The target is a cytoplasmic protein with this sequence: MSFFNKVLYYFLRKFEYLLPARQLIIVNEDSLPDKMPLRSIILAREGTEDWCIGFKCPCGCERTIELLVIEEANPRWDYALDDNNLPSLYPSVWLKDGCQSHFWIKKGRVIWV

The starting minibinder has this sequence: MIEVTAKEAYELYKRGAKIYIDDEDKLRIFKIRYNEKKGRYMLAFYDKNGVPSSKYAKETDKLWAEVNQ

The two are predicted to dock like this:
Amino acid sequence: MSFFNKVLYYFLRKFEYLLPARQLIIVNEDSLPDKMPLRSIILAREGTEDWCIGFKCPCGCERTIELLVIEEANPRWDYALDDNNLPSLYPSVWLKDGCQSHFWIKKGRVIWV
Amino acid sequence: MIEVTAKEAYELYKRGAKIYIDDEDKLRIFKIRYNEKKGRYMLAFYDKNGVPSSKYAKETDKLWAEVNQ
């Protein structure tokens, strides 16, 4: 990750409450797109069957986080949308390698642990 | 274990066979979903850290099956 990206994401993290809440974007695919948006959260749904939720790590490490929302997964991820299409994810995201980020997504906002 | 195509692996998986991503790390596939429109298999497996992950395979890509005698 470049030095400039580290500085940018430091400030984005500090000012999360001023930025627009992240939206859930549903793609009619069984996988995440090759080009991931910087701030949006993608749900891969084919027909009526969800597969995964994906988004760029909010720490700025450029890693795409992929969370399986299928029932057979253990751990399994779940999501909820409010009336404004703002996603919440359950449970918290805790990366055990790389940047080791730990955060919640609640109503489209990152809440760092 | 024997090396099979993803198409063959799916048929074995439906009959209860254990399917793996490779023979070396033996990453276990716990769910296979077939995408008929794209002619490919979506594979859910546990990575080296035990984290659920996914990838896809074309019908001819190679997977590994554990076969009871």
């Amino acid at each position: 990750m470049s030095f400039f990206n580290k500085v940018l994401y430091y400030f984005l993290r500090k000012f999360e409450y001023l930025l627009p809440a992240r939206q859930l974007i549903i793609v009619n695919e069984d996988s995440l797109p090759d080009k991931m948006p910087l701030r949006s959260i993608i749900l891969a749904r084919e027909g009526t069957e969800d597969w995964c939720i994906g988004f760029k790590c909010p720490c700025g490490c450029e890693r795409t986080i992929e969370l399986l929302v299928i029932e057979e997964a253990n751990p399994r991820w779940d999501y909820a949308l409010d009336d404004n299409n703002l996603p919440s994810l359950y449970p918290s995201v805790w990366l055990k390698d790389g940047c080791q980020s730990h955060f919640w997504i609640k109503k489209g906002r990152v809440i760092w642990v | 274990m024997i090396e099979v195509t993803a198409k063959e692996a799916y048929e074995l998986y439906k009959r209860g066979a254990k399917i793996y991503i490779d023979d070396e790390d033996k990453l276990r596939i716990f769910k296979i979903r077939y995408n008929e429109k794209k002619g490919r298999y979506m594979l859910a497996f546990y990575d080296k850290n035990g984290v659920p992950s996914s990838k896809y395979a074309k019908e001819t890509d190679k997977l590994w099956a554990e076969v009871n005698q």

All structures and binding outcomes here are computed, not measured.

Is the binder edit K31->F expected to keep, gain or lose binding? K31, on the second strand, lies against target I70 and E72 and forms a salt bridge with E72.

Prediction: Likely to keep it, and the starting design remains the incumbent. The pose shifts, and phenylalanine touches target L68, I70, E72 and A73. Added nonpolar contact may offset the lost charge pair.

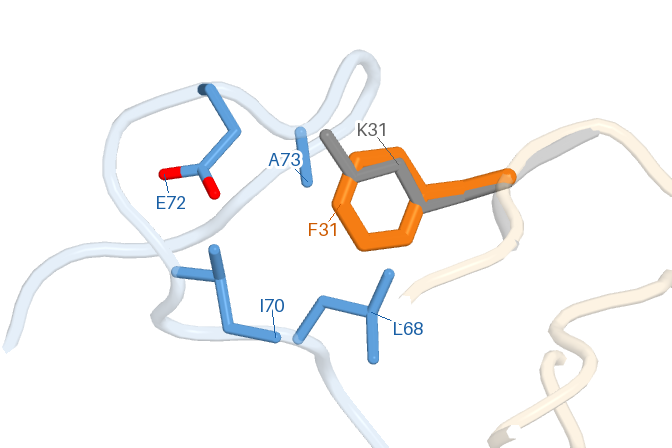
K31->F near target L68, I70, E72 and A73, with the old binder overlaid on the new pose (old side chain gray, new orange, target blue). Each close-up shows one of several predicted models, with close polar atoms joined by dashes; the text goes by what most predictions agree on, which may be fewer bonds.

Is K38->R/P52->Q/Y56->P predicted to improve binding, or is it a liability? Binder loop residue K38 pairs with target E29. On the fourth strand, P52 touches target L68, A73 and P75, while Y56 has no lasting contact.

Prediction: It improves binding and becomes the incumbent. R38 keeps target E29 and adds an E46 salt bridge and a hydrogen bond to the N28 backbone. Q52 touches target L68 and P75 and bonds to the P75 backbone, while binder P56 makes no steady contact. The added polar bonds probably help, though this candidate cannot separate the edits.

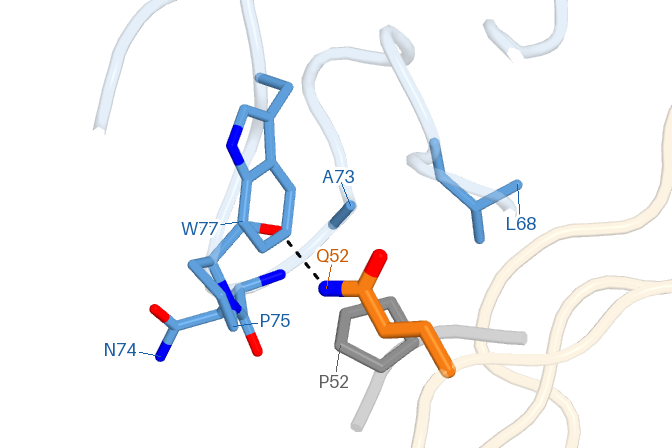
P52->Q beside target L68, A73, N74, P75 and W77.

Should R40->N/M42->V/S53->M go into the affinity-maturation round? On the binder's third strand, R40 pairs with target D30, and M42 rests on target D30 and W51. Binder S53 grazes target E66 and L68.

Prediction: No; it seems to undermine binding severely. No reliable pose emerges, so new contacts are unknown. Losing both charge and packing around target D30 is a plausible cause.

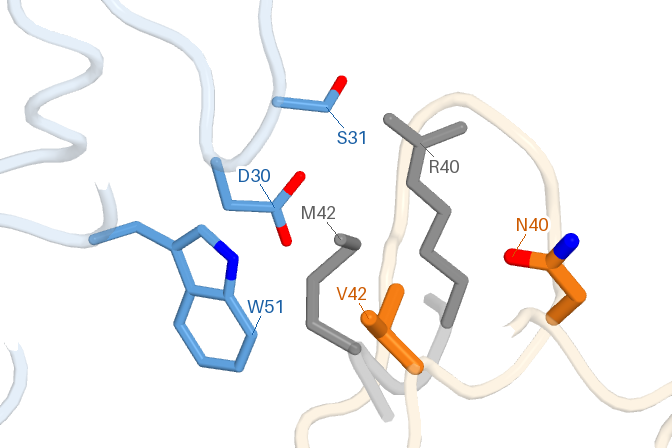
M42->V and R40->N with target D30, S31 and W51.

Would ordering K31->F/R33->A be expected to give a better binder than the incumbent? K31 contacts target W51, I70 and E72. Its strand neighbour R33 pairs with target E49, bonds to the D50 backbone and leans on W51.

Prediction: No, a worse binder, with no dependable placement. Since K31->F alone is about neutral in the starting design, removing the arginine is the likelier cause.

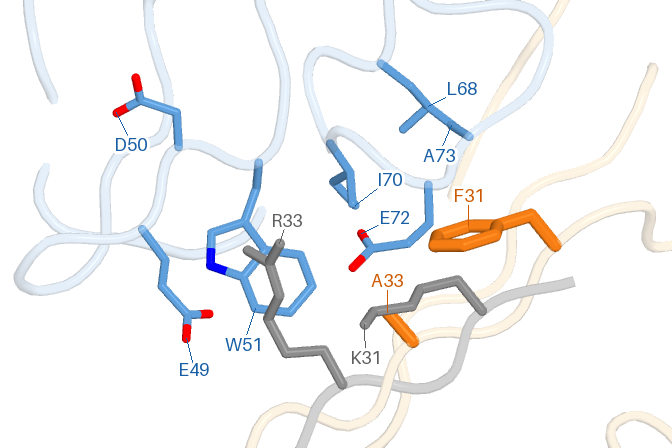
K31->F/R33->A near target E49, D50, W51, I70 and E72.

Is R33->K/K37->R expected to keep, gain or lose binding? Binder R33 engages target E49, D50 and W51, whereas binder K37 only brushes target N28 and E46.

Prediction: Likely to lose binding. K33 retains target E49 and W51 but drops the D50 backbone bond. R37 reaches the target's N28 backbone and E46, while binder R38 loses its own bridge to that glutamate. The new arginine may simply take over its neighbour's partner.

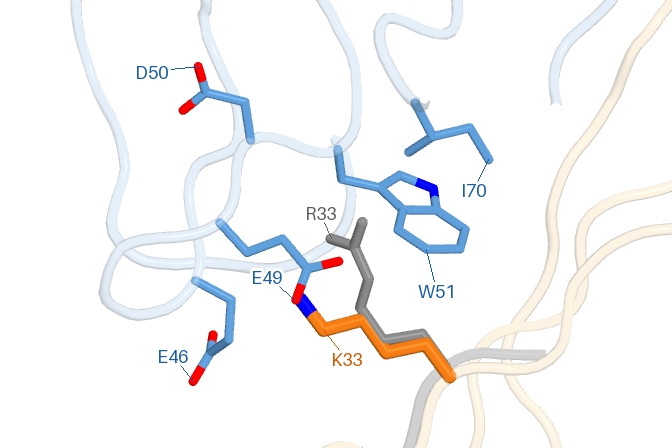
R33->K among target E46, E49, D50, W51 and I70.

Does R40->M/Q52->N improve modelled binding, or is it a liability? R40 pairs with target D30, and binder Q52 touches target L68 and P75, bonding to the latter's backbone.

Prediction: It's a serious liability, and the complex cannot be modelled with confidence. Methionine cannot form a salt bridge, and the shorter asparagine may fall short of the target backbone.

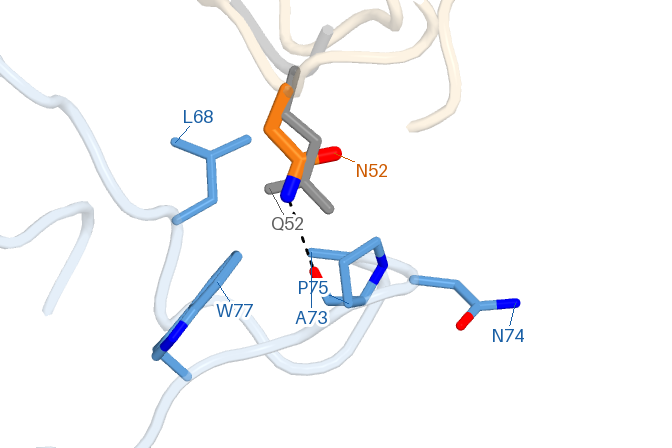
Q52->N beside target L68, A73, N74, P75 and W77.

Should R38->W/L43->K/Q52->H be carried forward? R38 engages target N28, E29 and E46. Binder L43 skims target W51, and binder Q52 meets target L68 and P75.

Prediction: No; it seems to weaken binding greatly. Without a trustworthy pose the cause is uncertain, but tryptophan removes a positive charge facing acidic residues, and lysine at position 43 might disturb the binder's fold.

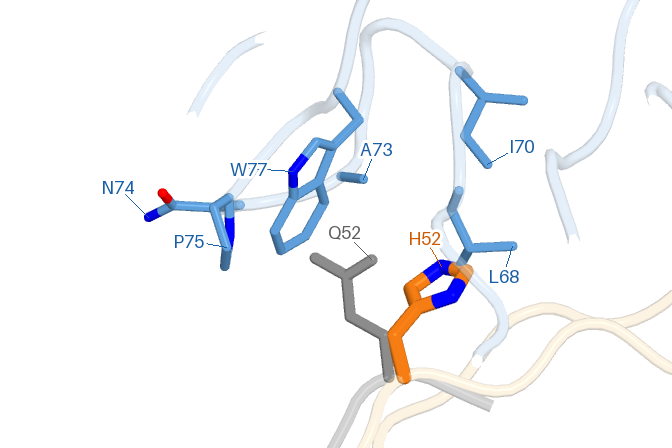
Q52->H, overlaid on the earlier design's pose, near target L68, N74, P75 and W77.

Would R33->M/N35->D/A44->V be expected to give a better binder? R33 contacts target E49, D50 and W51. Binder N35 hydrogen-bonds to target D30 and E46, and binder A44 sits against target W51.

Prediction: No, a far worse binder, with no convincing pose. Removing a positive charge and adding a negative one probably suits this acidic patch poorly, and valine may crowd the tryptophan.

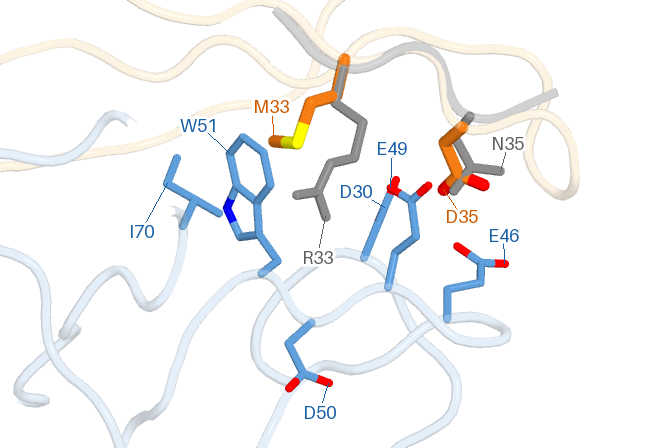
R33->M and N35->D, overlaid on the earlier design's pose, near target D30, E46, E49, D50 and W51.

Is V51->N expected to keep, gain or lose binding? V51, on the binder's fourth strand, has no steady partner on the target.

Prediction: Likely to gain binding, making this the incumbent. N51 hydrogen-bonds to target D97. This lone edit earns the credit, probably because an amide offers that loop a hydrogen-bond donor that valine's side chain lacks.

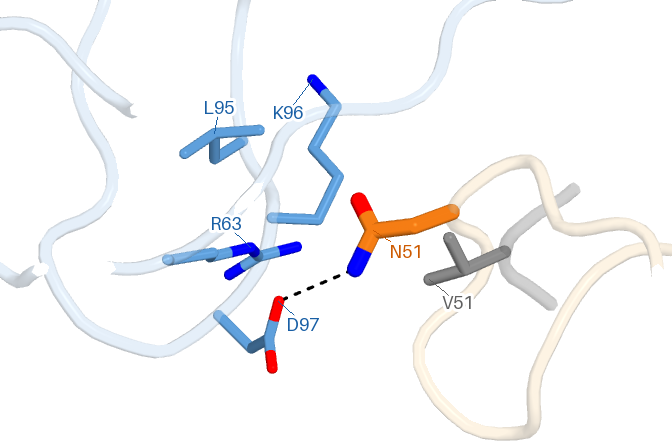
V51->N with target R63, L95, K96 and D97.

Is R38->Q/R40->Q/L43->S a predicted improvement or a liability? The two binder arginines form salt bridges, R38 with target E29 and E46, and R40 with target D30. Binder L43 hardly reaches target W51.

Prediction: It's a major liability. Q38 has no stable contact, Q40 hydrogen-bonds to target D30, and binder S43 stays marginal. Neutral amides appear to be poor substitutes for charge here, although the serine could also contribute.

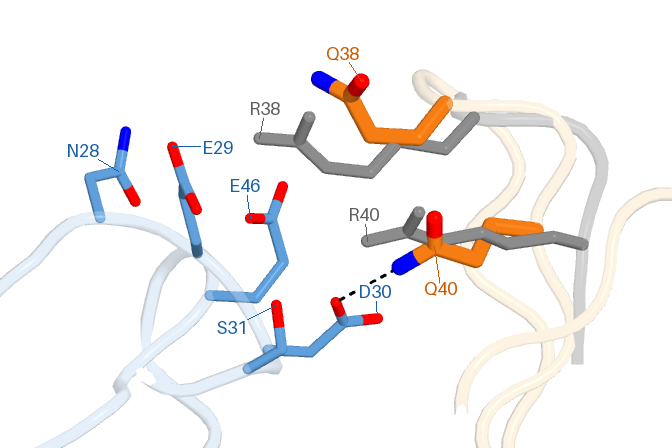
R38->Q and R40->Q near target N28, E29, D30, S31 and E46.

Should K31->R/N35->Y go into the affinity-maturation round? K31 lies along target W51, I70 and E72, pairing with the last, and binder N35 hydrogen-bonds to target D30 and E46.

Prediction: No; it seems to undermine binding. R31 reproduces the lysine's contacts, whereas Y35 presses against target D30 and E46 without bonding to them. Those missing hydrogen bonds are the likelier cost.

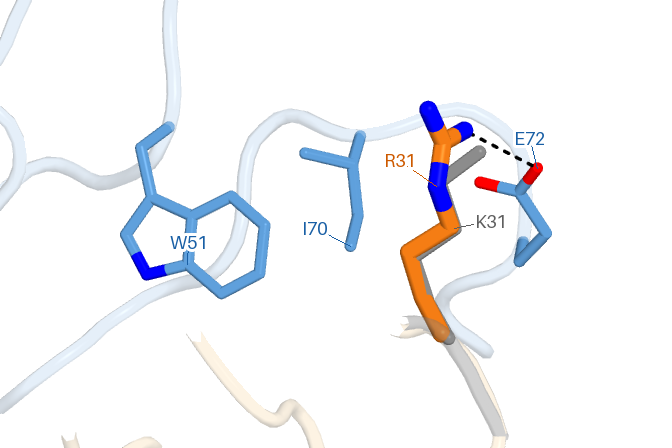
K31->R against target W51, I70 and E72.

Would ordering R38->N/Y46->L give a better predicted binder? R38 bridges target E29 and E46. Y46, on the binder's third strand, rests on target N74 and bonds to its backbone.

Prediction: No, a worse binder. N38 trades the salt bridges for a hydrogen bond to target D30, and binder L46 makes no lasting contact. Either loss could account for the decline.

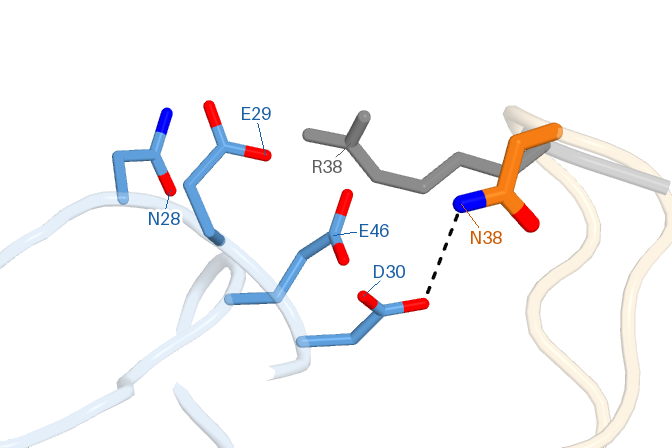
R38->N with target N28, E29, D30 and E46.

Is R33->V/R38->T/R40->V expected to keep, gain or lose binding? Together these binder arginines pair with target E49, E29, E46 and D30, and R33 also meets target D50 and W51.

Prediction: Likely to lose a great deal of binding. The candidate finds no credible docking position. Short, uncharged side chains presumably leave the target's acidic patch without its partners.

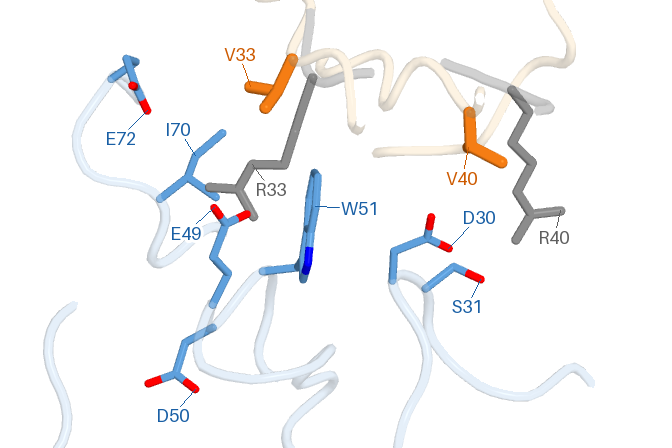
R33->V and R40->V near target D30, S31, E49, D50 and W51.

Does K31->F improve modelled binding in the current incumbent, or is it a liability? Here K31 touches target W51, I70 and E72, with a salt bridge to E72.

Prediction: Neither; it's about neutral, and the incumbent keeps its lysine. F31 covers the same target residues without the salt bridge, again suggesting that packing can stand in for charge at this position.

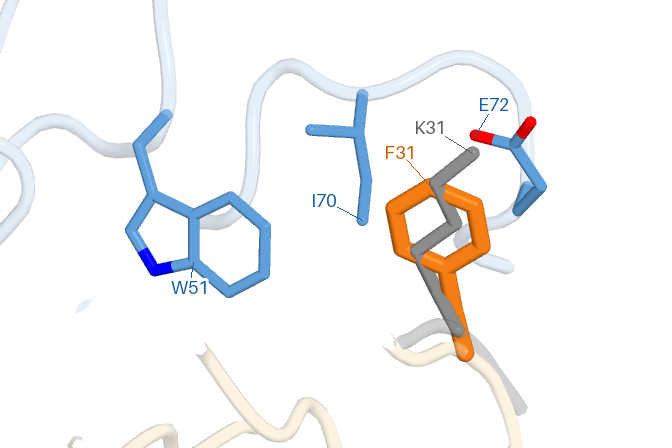
K31->F against target W51, I70 and E72.

Should R38->Y/Y46->I be carried forward? Binder R38 pairs with target E29 and E46, and binder Y46 touches target N74 and bonds to its backbone.

Prediction: No; it seems to weaken binding. Y38 manages only a hydrogen bond to target E29, and binder I46 has no steady partner. The lost charge and isoleucine's shorter reach may both matter.

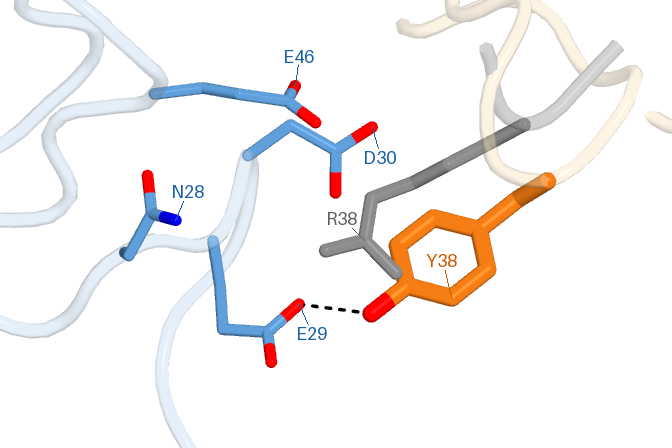
R38->Y with target N28, E29, D30 and E46.

Would R33->H/N35->S/Y46->A be expected to give a better binder? R33 engages target E49, D50 and W51. Binder N35 bonds to target D30 and E46, and binder Y46 to the target's N74 backbone.

Prediction: No, a worse binder. H33 touches target D30 and W51, binder H33 and S35 both bond to target E46, and binder A46 loses steady contact. Binder K31 and K37 gain salt bridges to target E49 and E29 respectively, while binder R38 loses target E46. The rearranged network apparently fails to replace the original.

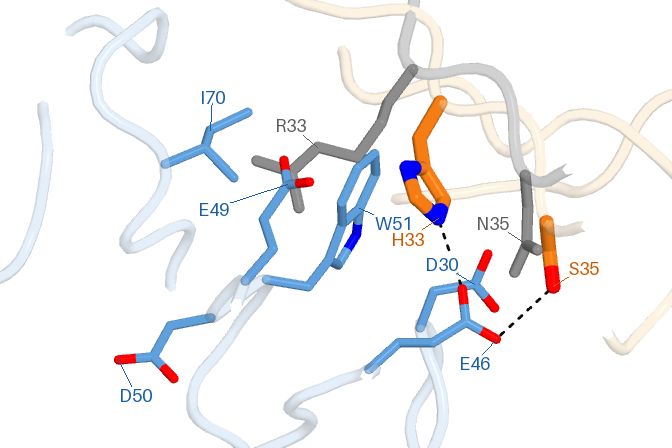
R33->H and N35->S among target D30, E46, E49, D50 and W51.

Is M42->A/S54->T expected to keep, gain or lose binding? M42 rests on target D30 and W51. S54, on the binder's fourth strand, touches target W51 and hydrogen-bonds to it and to target E66.

Prediction: Likely to gain binding, and it becomes the incumbent. A42 keeps both of methionine's partners. T54 still bonds to target E66 and nestles against W51, C52 and L68, though the W51 hydrogen bond goes. Binder N35 gains packing on target D30 and E46, and binder R38 regains the target's N28 backbone, while binder F30 leaves target L68. Threonine's methyl group and the smaller alanine may allow a closer fit, but neither is tested alone.

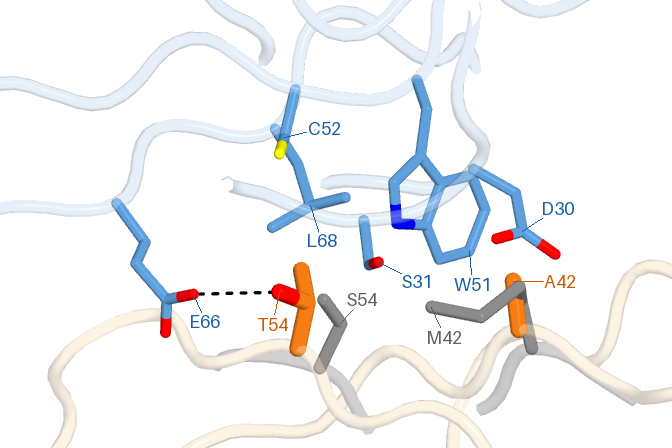
M42->A/S54->T with target D30, S31, W51, C52, E66 and L68.

Is R38->K predicted to improve binding, or is it a liability? R38 bridges target E29 and E46 and bonds to the N28 backbone.

Prediction: It's a liability. Lysine keeps only target E29. Binder T54 also loses its side-chain bond to target E66 and its contact with target L68, gaining a bond to target W51. Charge alone seems insufficient, probably because arginine's broad guanidinium group can serve several partners at once.

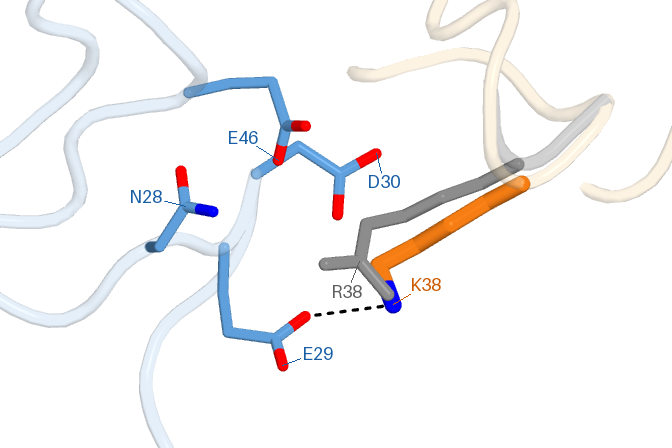
R38->K with target N28, E29, D30 and E46.

The best design overall carries K38->R/M42->A/V51->N/P52->Q/S54->T/Y56->P. It is predicted to bind far better than the starting design, with a confidently modelled interface.

Its sequence is: MIEVTAKEAYELYKRGAKIYIDDEDKLRIFKIRYNEKRGRYALAFYDKNGNQSTKPAKETDKLWAEVNQ

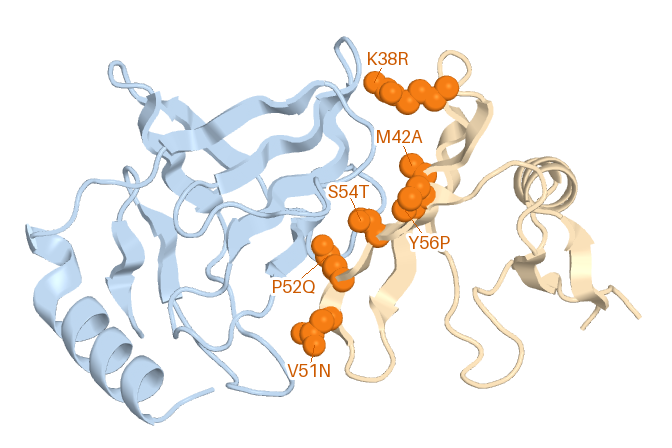
The final complex, with the target pale blue, the binder pale orange and side chains that differ from the start as orange spheres.

The predictions favor a binder that meets the target's acidic E29, D30, E46 and E49 with arginines at positions 33, 38 and 40, supported by a hydrogen-bonding asparagine at 35. The evidence is cleanest for binder R38, where even lysine falls short. Around target W51, they favor compact side chains: alanines at binder positions 42 and 44, and threonine at 54, which also bonds to target E66.

Along the target's loops, they favor hydrogen bonds from binder N51 to target D97, and from binder Y46 and Q52 to the target backbone, though only N51 is tested alone. Binder position 31 accepts lysine or phenylalanine against target I70 and E72. Largely on the evidence of combined edits, the predictions argue against replacing the arginines, putting an acidic or bulky residue at binder position 35, or exchanging binder Y46 for a shorter aliphatic side chain.